Recognition of a Thiothrix PIN family toxin by a helical minibinder

A tyrosine stands out on one helix of the target, with a phenylalanine and several aliphatic side chains around it and polar residues close by. The target is the PIN family toxin component of a toxin-antitoxin system from Thiothrix, and its partner here is a minibinder of 79 residues.

Target sequence: MKVIIDCNILVSSGLKSRVCNAVLRYALRETQVVFSIAILSEYRDVLTRKKFVAQQENMQKILFAVYSGGTLVAHVPESNVLSPDPKDQPYIDLALATQADYLVTGNIQDFPNSPYGVTQAIKPARFLDLLGIVA

Starting binder: NEKEKEEDKLRKMAKEFQDAFFEFFKELEKFAEKADSKNTVYNAKDPEFRKLFDKFFSKYSKERKEYFKMVREYVKKNQ

This is the structural model for those sequences.
Amino acid sequence: MKVIIDCNILVSSGLKSRVCNAVLRYALRETQVVFSIAILSEYRDVLTRKKFVAQQENMQKILFAVYSGGTLVAHVPESNVLSPDPKDQPYIDLALATQADYLVTGNIQDFPNSPYGVTQAIKPARFLDLLGIVA
Amino acid sequence: NEKEKEEDKLRKMAKEFQDAFFEFFKELEKFAEKADSKNTVYNAKDPEFRKLFDKFFSKYSKERKEYFKMVREYVKKNQ
């Protein structure tokens, strides 16, 4: 199983969401989490923001876990499937390039044309329910 | 005030760690640009990819522990 993780899942986990913590733990241990340079850059830029200074230990633990536990796809071509929001384009491009099974996101409305190829956008609680995982 | 001074110190340390991640990303981007079409997927099992990550982690291990200790103490005092 290949899984793409939206940055908002990492943020929610850093803010101590039980559901998002369970998603990250399962995905990194039991699936192949995939990312591109563009997605990793977003993770870094968002999780290290000044407004998260009080949660920085947790944010950095999450970045470390994702960087070390996941799989980098070095070359991700731009697809002809355009996102309504340019910030979401790297996720769509990665989904089409990797044939990931899921794109786990807190905001499935940001991916209105799901599925992208075989990649299904899915909320974190729904992802856990599908897999029979207790948060 | 003391709370404001403590927050400024934490912001300075957070910026130092952000700069360290930025330098790591420069190396990671160079690594990805040199990847050929046959070897486009990398994880911790790849020795060269792991070396980039280990270099970053080991360089900041001591400073990271001290920073996180300060953050935990600040959060405890203010929550």

All structures and binding outcomes described here are computed predictions, not laboratory measurements.

The tyrosine, target Tyr67, initially meets binder Phe24 and Phe25 from the first helix and Phe53 from the second. The loop between these helices forms backbone hydrogen bonds with target Leu72 and Ala74. Each round makes substitutions in the working design, meaning the best binder so far, and is judged against it.

1. Per the model, p.Ala35Asn with p.Phe68Arg probably leaves recognition of the target intact. In the binder's loop, position 35 gives up its backbone hydrogen bond to target His75, but neighbouring Asp36 bonds to that histidine instead, which may compensate. On the second helix, Arg68 keeps the phenylalanine's contact with target Glu57 and loses that with Gln60. Neither substitution is kept.

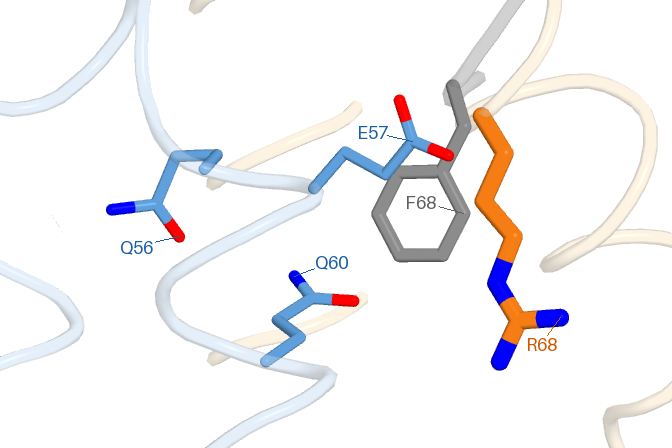
The p.Phe68Arg site, with the old side chain in gray, the new one in orange, and target Gln56, Glu57 and Gln60 in blue. In every panel, a dashed line is a polar contact in that particular model; a bond that most other predictions lack is treated as absent in the text.

2. The p.Ala32Phe mutant is expected to bind less avidly than the working design. Binder Ala32, on the first helix, rests against target Ile37 and Ala74 while its backbone bonds to His75. The mutant cannot be placed reliably, so its contacts are unknown, but a phenyl ring plausibly overfills a space suited to a methyl group. Alanine stays.

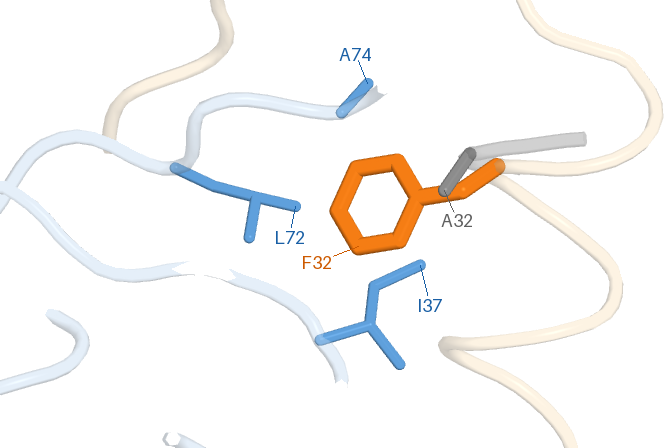
The p.Ala32Phe site with target Ile37, Leu72 and Ala74.

3. The predicted affinity of the variant with p.Val71Arg and p.Arg72Asn comes out about even with that of the working design. Late in the binder's second helix, Arg71 bonds to the backbone of target Val53, a residue that valine only grazes. Asn72, however, forfeits the salt bridge to target Glu57. Gain and loss may cancel, and the pair is set aside.

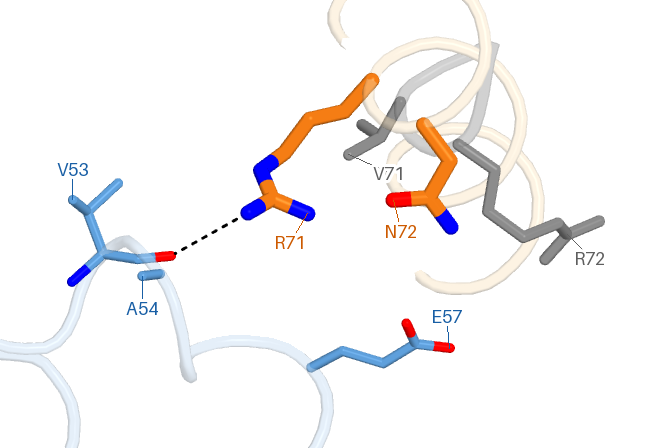
The p.Val71Arg and p.Arg72Asn sites with target Val53, Ala54 and Glu57, the old binder superimposed on the new pose.

4. Combining p.Phe25Met with p.Tyr42Phe leaves predicted binding essentially unchanged. Binder Met25 still lies against target Leu40, Ser41 and Tyr67, and exchanges Arg44 for Ile37. In the loop, Phe42 preserves both the backbone bond to target Leu72 and the packing against Ala74. Apparently neither the ring at 25 nor the hydroxyl at 42 is essential. The starting binder remains the working design.

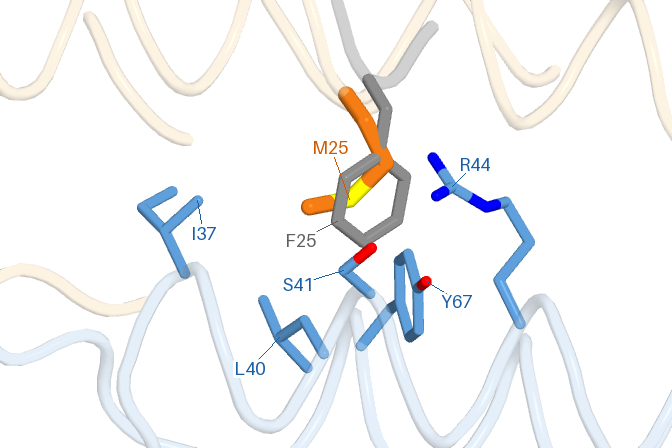
The p.Phe25Met site with target Ile37, Leu40, Ser41, Arg44 and Tyr67.

5. Per the model, p.Phe25Leu with p.Phe57Lys probably enhances recognition. Binder Leu25 retains target Leu40, Ser41, Arg44 and Tyr67 as partners, and Lys57, on the second helix, still meets target Phe64. The differences lie elsewhere: binder Phe56 takes over from Phe53 against target Tyr67, and binder Tyr60 reaches target Phe64. The helices may settle more comfortably, though neither substitution can be credited alone. Both are carried forward.

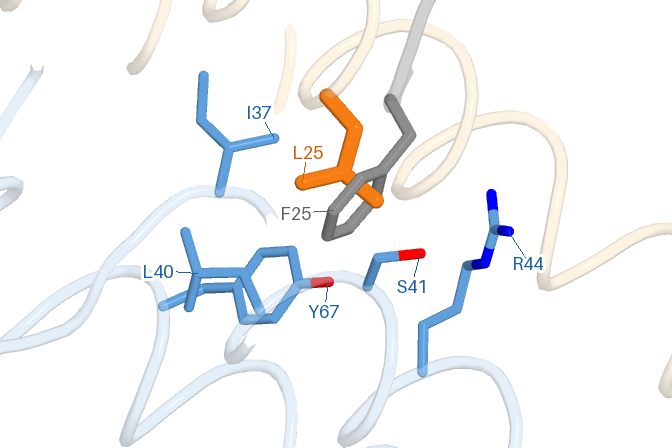
The p.Phe25Leu site with target Ile37, Leu40, Ser41, Arg44 and Tyr67.

6. The p.Ala14Ser mutant should, by prediction, bind less avidly than the working design. Ala14, on the binder's first helix, has no persistent partner on the target. Serine merely brushes target Gln60, while binder Phe21 loses contact with target Arg44. Serine favors helices less than alanine does, so the cost may be indirect. Alanine is retained.

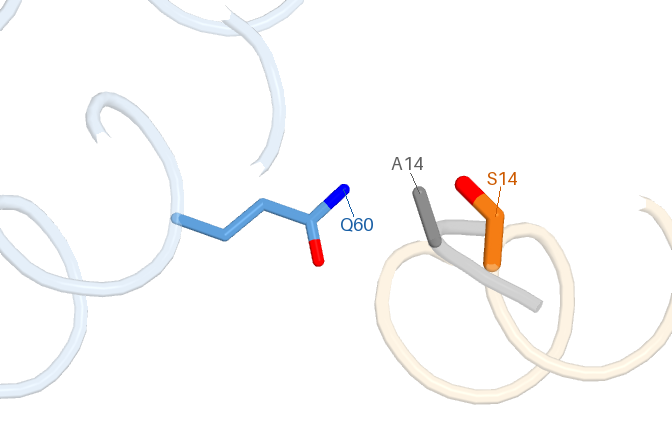
The p.Ala14Ser site with target Gln60, the old binder superimposed on the new pose.

7. The computed affinity of the variant with p.Phe17Arg and p.Tyr42Asp comes out far behind. On the first helix, Arg17 replaces packing against target Gln60 with a hydrogen bond. Binder Asp42 leaves target Ala74 for Thr71 and loses the backbone bond to Leu72, and the backbone bonds from binder Thr40 and Ala32 also disappear. This suggests that the loop slips out of place, although either substitution could contribute. Both are discarded.

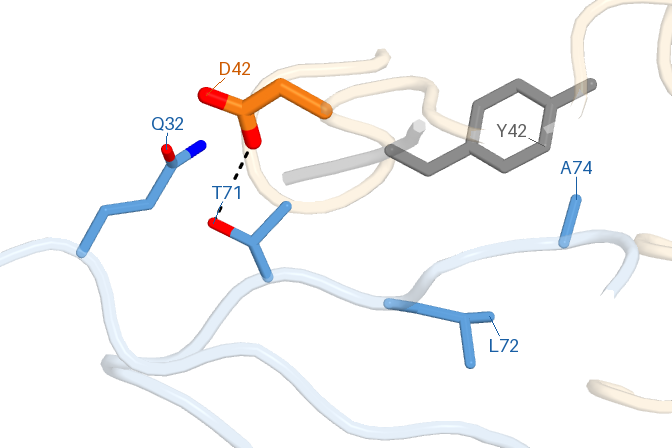
The p.Tyr42Asp site with target Gln32, Thr71, Leu72 and Ala74.

8. Together, p.Phe21Leu and p.Ala35Arg weaken modelled binding. Binder Phe21, on the first helix, spans target Arg44, Leu63, Phe64 and Tyr67, whereas the smaller leucine reaches only Arg44 and Tyr67. Binder Arg35 loses the backbone bond to target His75 and finds no lasting replacement. Either loss might outweigh the contacts gained elsewhere, and the working design stands.

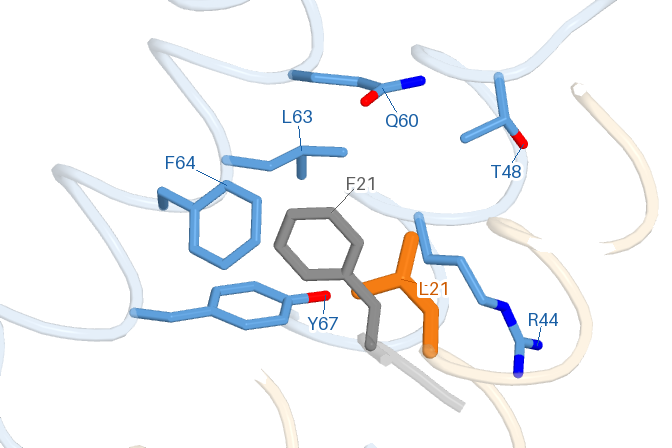
The p.Phe21Leu site with target Arg44, Thr48, Gln60, Leu63, Phe64 and Tyr67.

9. Per the model, p.Phe17Met probably impairs recognition. Both side chains lie against target Gln60, so the contacts do not explain the difference. A flat, rigid ring may cover the glutamine better than a flexible chain does. The binder keeps Phe17.

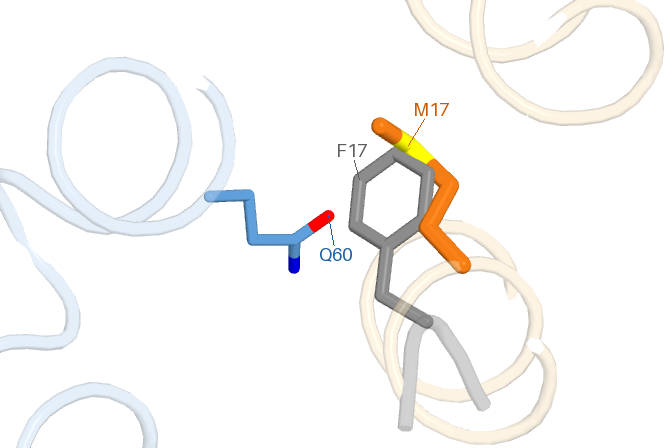
The p.Phe17Met site with target Gln60.

10. The p.Phe21Gln mutant is predicted to bind far more avidly than the working design. Glutamine gives up target Leu63 and Phe64, stays against Arg44 and Tyr67, and adds hydrogen bonds to Gln60 and Tyr67. Binder Gln18 also bonds to the backbone of target Thr48, and binder Phe53 returns to target Tyr67. The likely explanation is that an amide satisfies polar groups within this otherwise oily patch, which neither phenylalanine nor leucine can do. Gln21 joins the working design.

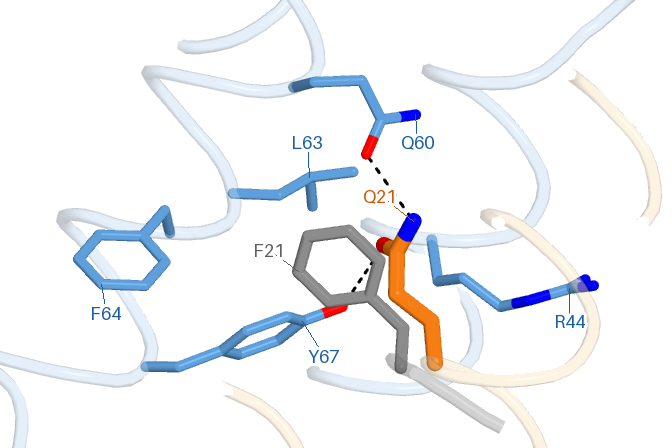
The p.Phe21Gln site with target Arg44, Gln60, Leu63, Phe64 and Tyr67.

11. The predicted affinity of the variant with p.Gln18His and p.Leu28Tyr, both on the first helix, comes out far behind. Binder His18 loses the backbone bond to target Thr48 but newly reaches Arg44, Gln60 and Leu63, while binder Tyr28 only skims target Leu72. Between them, binder Gln21 and Leu25 part from target Arg44, and binder Phe24 from target Tyr67. The new contacts seem to come at the expense of central packing. Neither substitution is adopted.

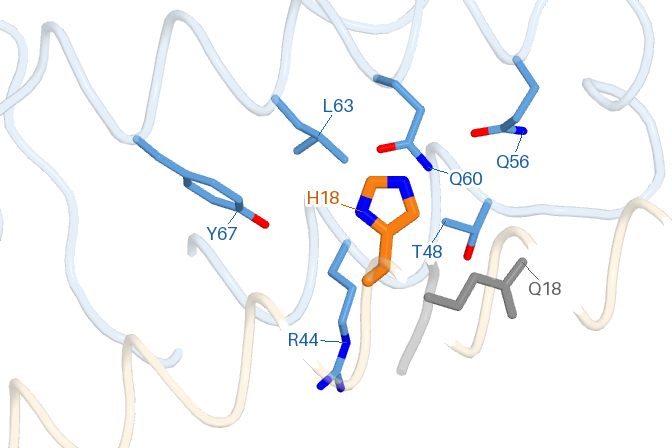
The p.Gln18His site with target Arg44, Thr48, Gln56, Gln60, Leu63 and Tyr67.

12. Pairing p.Glu29Gln with p.Lys57Glu greatly weakens predicted binding. Binder position 29, on the first helix, still touches target Ile37, and position 57 still touches target Phe64, so the contacts offer no explanation. One charge is removed and another reversed, which makes an electrostatic cause possible. The working design is unchanged.

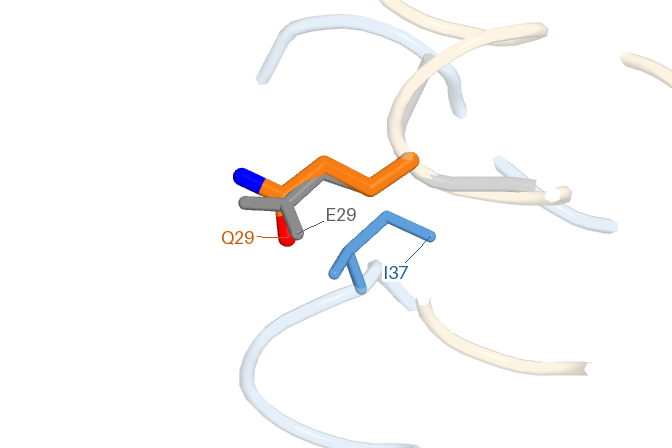
The p.Glu29Gln site with target Ile37.

13. Per the model, p.Tyr42Glu with p.Phe53Ile probably impairs recognition severely. In the working design, Tyr42 holds the loop against target Leu72 and Ala74, and Phe53 covers target Phe64, Tyr67 and Ser68. No dependable arrangement emerges for the mutant. Removing both rings may deprive it of two supports at once, but their shares cannot be separated. Both rings stay.

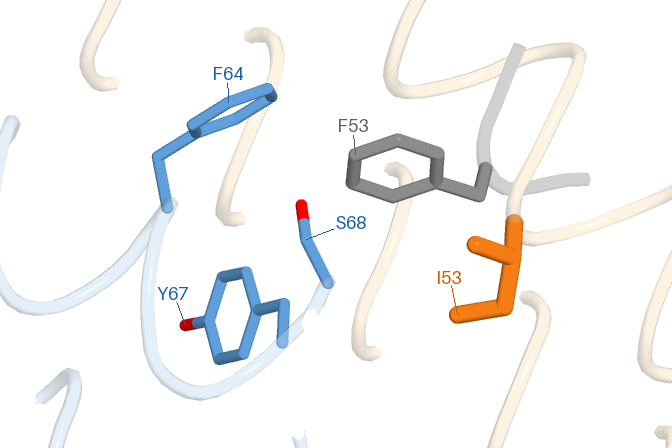
The p.Phe53Ile site with target Phe64, Tyr67 and Ser68.

14. The mutant carrying p.Gln18Phe and p.Phe53Leu is expected to bind far less avidly than the working design. Binder Phe18 lies against target Thr48 and Gln56, without glutamine's hydrogen bond. Binder Leu53 keeps target Tyr67 and Ser68 but falls short of Phe64. The lost contact between aromatic rings is a plausible cause, though this round cannot assign it. The pair is dropped.

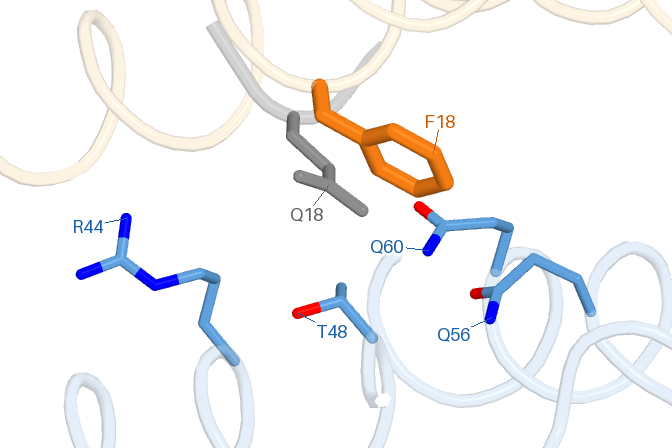
The p.Gln18Phe site with target Arg44, Thr48, Gln56 and Gln60.

15. The computed affinity of the variant with p.Gln18Phe and p.Val75Leu comes out ahead. Binder Phe18 trades the hydrogen bond for broad cover of target Thr48, Gln56 and Gln60, and binder Leu28 and Ala32 close onto target Ile37. Leu75, near the end of the second helix, loses valine's contact with target Ala54. Neither substitution is tested alone, but Phe18 can evidently be accommodated, which casts suspicion on Leu53 in round 14. Phe18 and Leu75 are carried forward.

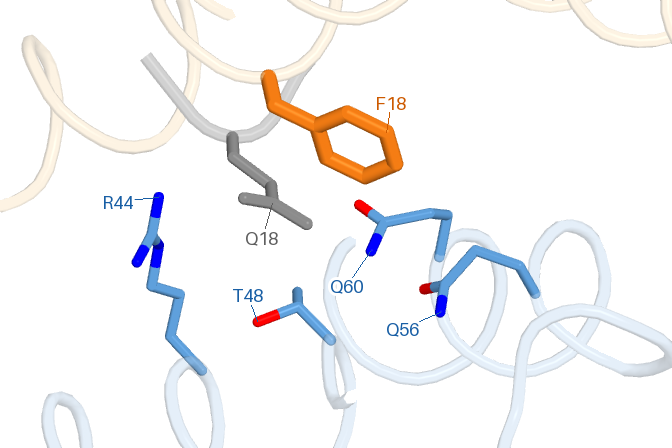
The p.Gln18Phe site in this variant, with target Arg44, Thr48, Gln56 and Gln60.

16. The loop substitutions p.Asp36Ala and p.Ala44Val weaken modelled binding. Binder Ala36 grazes target His75, where aspartate has no stable contact, and Val44 firms up alanine's faint contact with target Ser68. These gains do not account for the decline, which may instead reflect the loop's conformational preferences. Neither is kept.

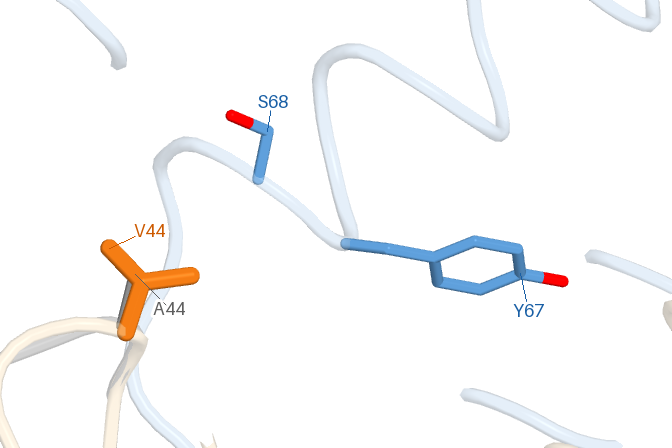
The p.Ala44Val site with target Tyr67 and Ser68.

17. Per the model, p.Ala44Val with p.Phe53Leu probably impairs recognition greatly. Binder Val44 again meets target Ser68, and Leu53 again misses target Phe64. Packing also lapses between binder Phe18 and target Gln60, and between binder Gln21 and target Tyr67. Every variant lacking Phe53 fares much worse, which implicates the ring even though it is never replaced alone. The working design stands.

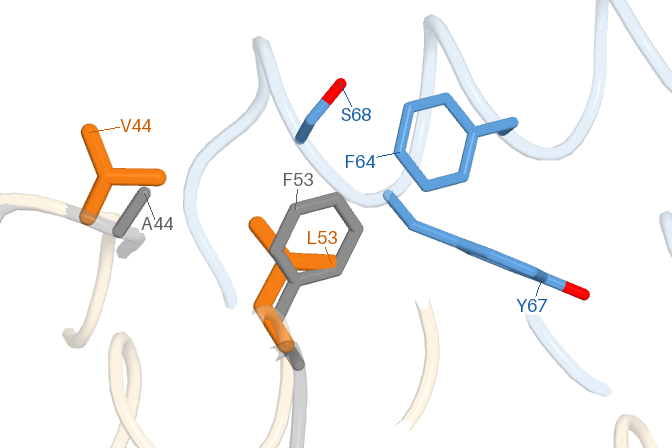
The p.Phe53Leu and p.Ala44Val sites with target Phe64, Tyr67 and Ser68.

18. The mutant carrying p.Tyr42Gly and p.Arg64Leu is predicted to bind far less avidly. Binder Gly42 keeps the backbone bond to target Leu72 but has no side chain to lay against Ala74. On the second helix, Leu64 touches target Gln60 in place of Lys61 and loses the salt bridge to Glu57. A looser loop and a missing ion pair may both contribute. Both substitutions are rejected.

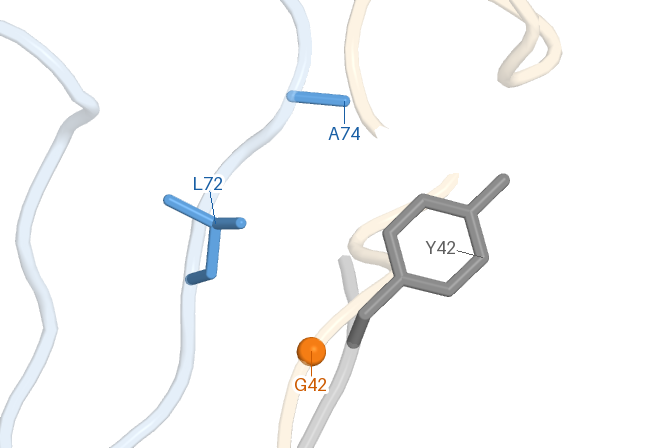
The p.Tyr42Gly site with target Leu72 and Ala74.

19. The predicted affinity of the variant with p.Tyr60Ser and p.Phe68Asn, both on the second helix, comes out far behind. Binder Tyr60 covers target Gln60 and Phe64, whereas serine scarcely reaches the latter. Binder Asn68 loses target Gln56 and bonds to Gln60, while binder Gln21 loses its hydrogen bonds to target Gln60 and Tyr67. The rings may therefore help position that polar network. Neither substitution is retained.

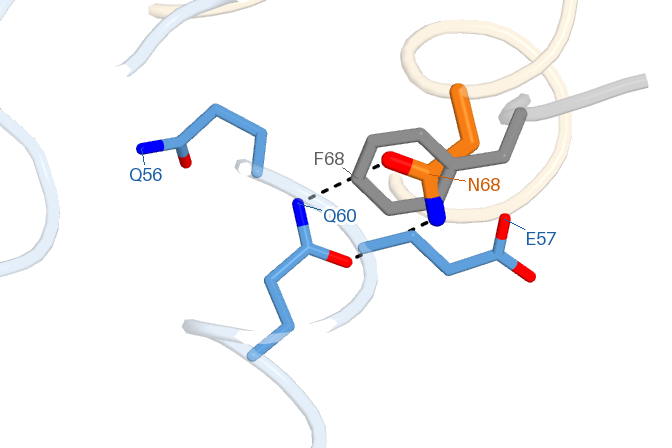
The p.Phe68Asn site with target Gln56, Glu57 and Gln60.

The best design overall is that of round 15, which carries p.Gln18Phe, p.Phe21Gln, p.Phe25Leu, p.Phe57Lys and p.Val75Leu and is predicted to bind far better than the starting binder.

Final binder: NEKEKEEDKLRKMAKEFFDAQFEFLKELEKFAEKADSKNTVYNAKDPEFRKLFDKFKSKYSKERKEYFKMVREYLKKNQ

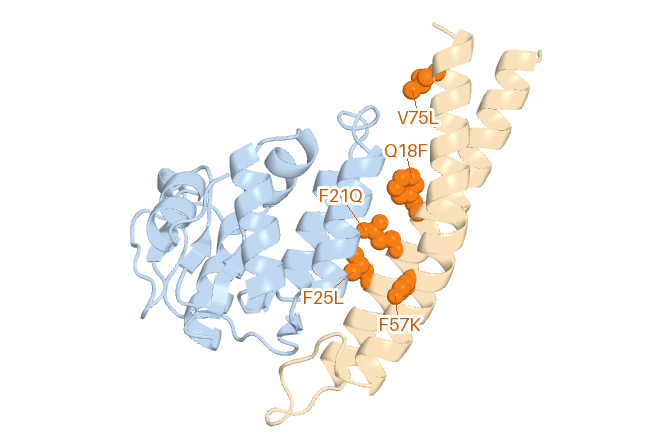
The final complex, with the target in pale blue, the binder in pale orange, and side chains that differ from the start as orange spheres.

The predictions favor a binder that surrounds target Tyr67, Phe64 and Gln60 with hydrophobic side chains while offering a partner to their polar groups. The clearest preference is for glutamine at binder position 21, bonded to target Gln60 and Tyr67. On the same helix, single substitutions favor phenylalanine over methionine at 17 and alanine over the alternatives tried at 14 and 32. Phe18 and Leu25 are supported as members of pairs.

On the binder's second helix, where all evidence comes from paired substitutions, the predictions favor aromatic residues at 53, 60 and 68, lysine at 57, and an arginine at 64 that can reach target Glu57. In the loop, they favor an aromatic ring at 42 and intact backbone bonds to target Leu72 and Ala74.

They disfavor bulk at binder position 32, an acid or glycine at 42, an aliphatic residue at 53 and, more tentatively, an acid at 57. They also disfavor added contacts that come at the cost of the packing and hydrogen bonding around target Tyr67.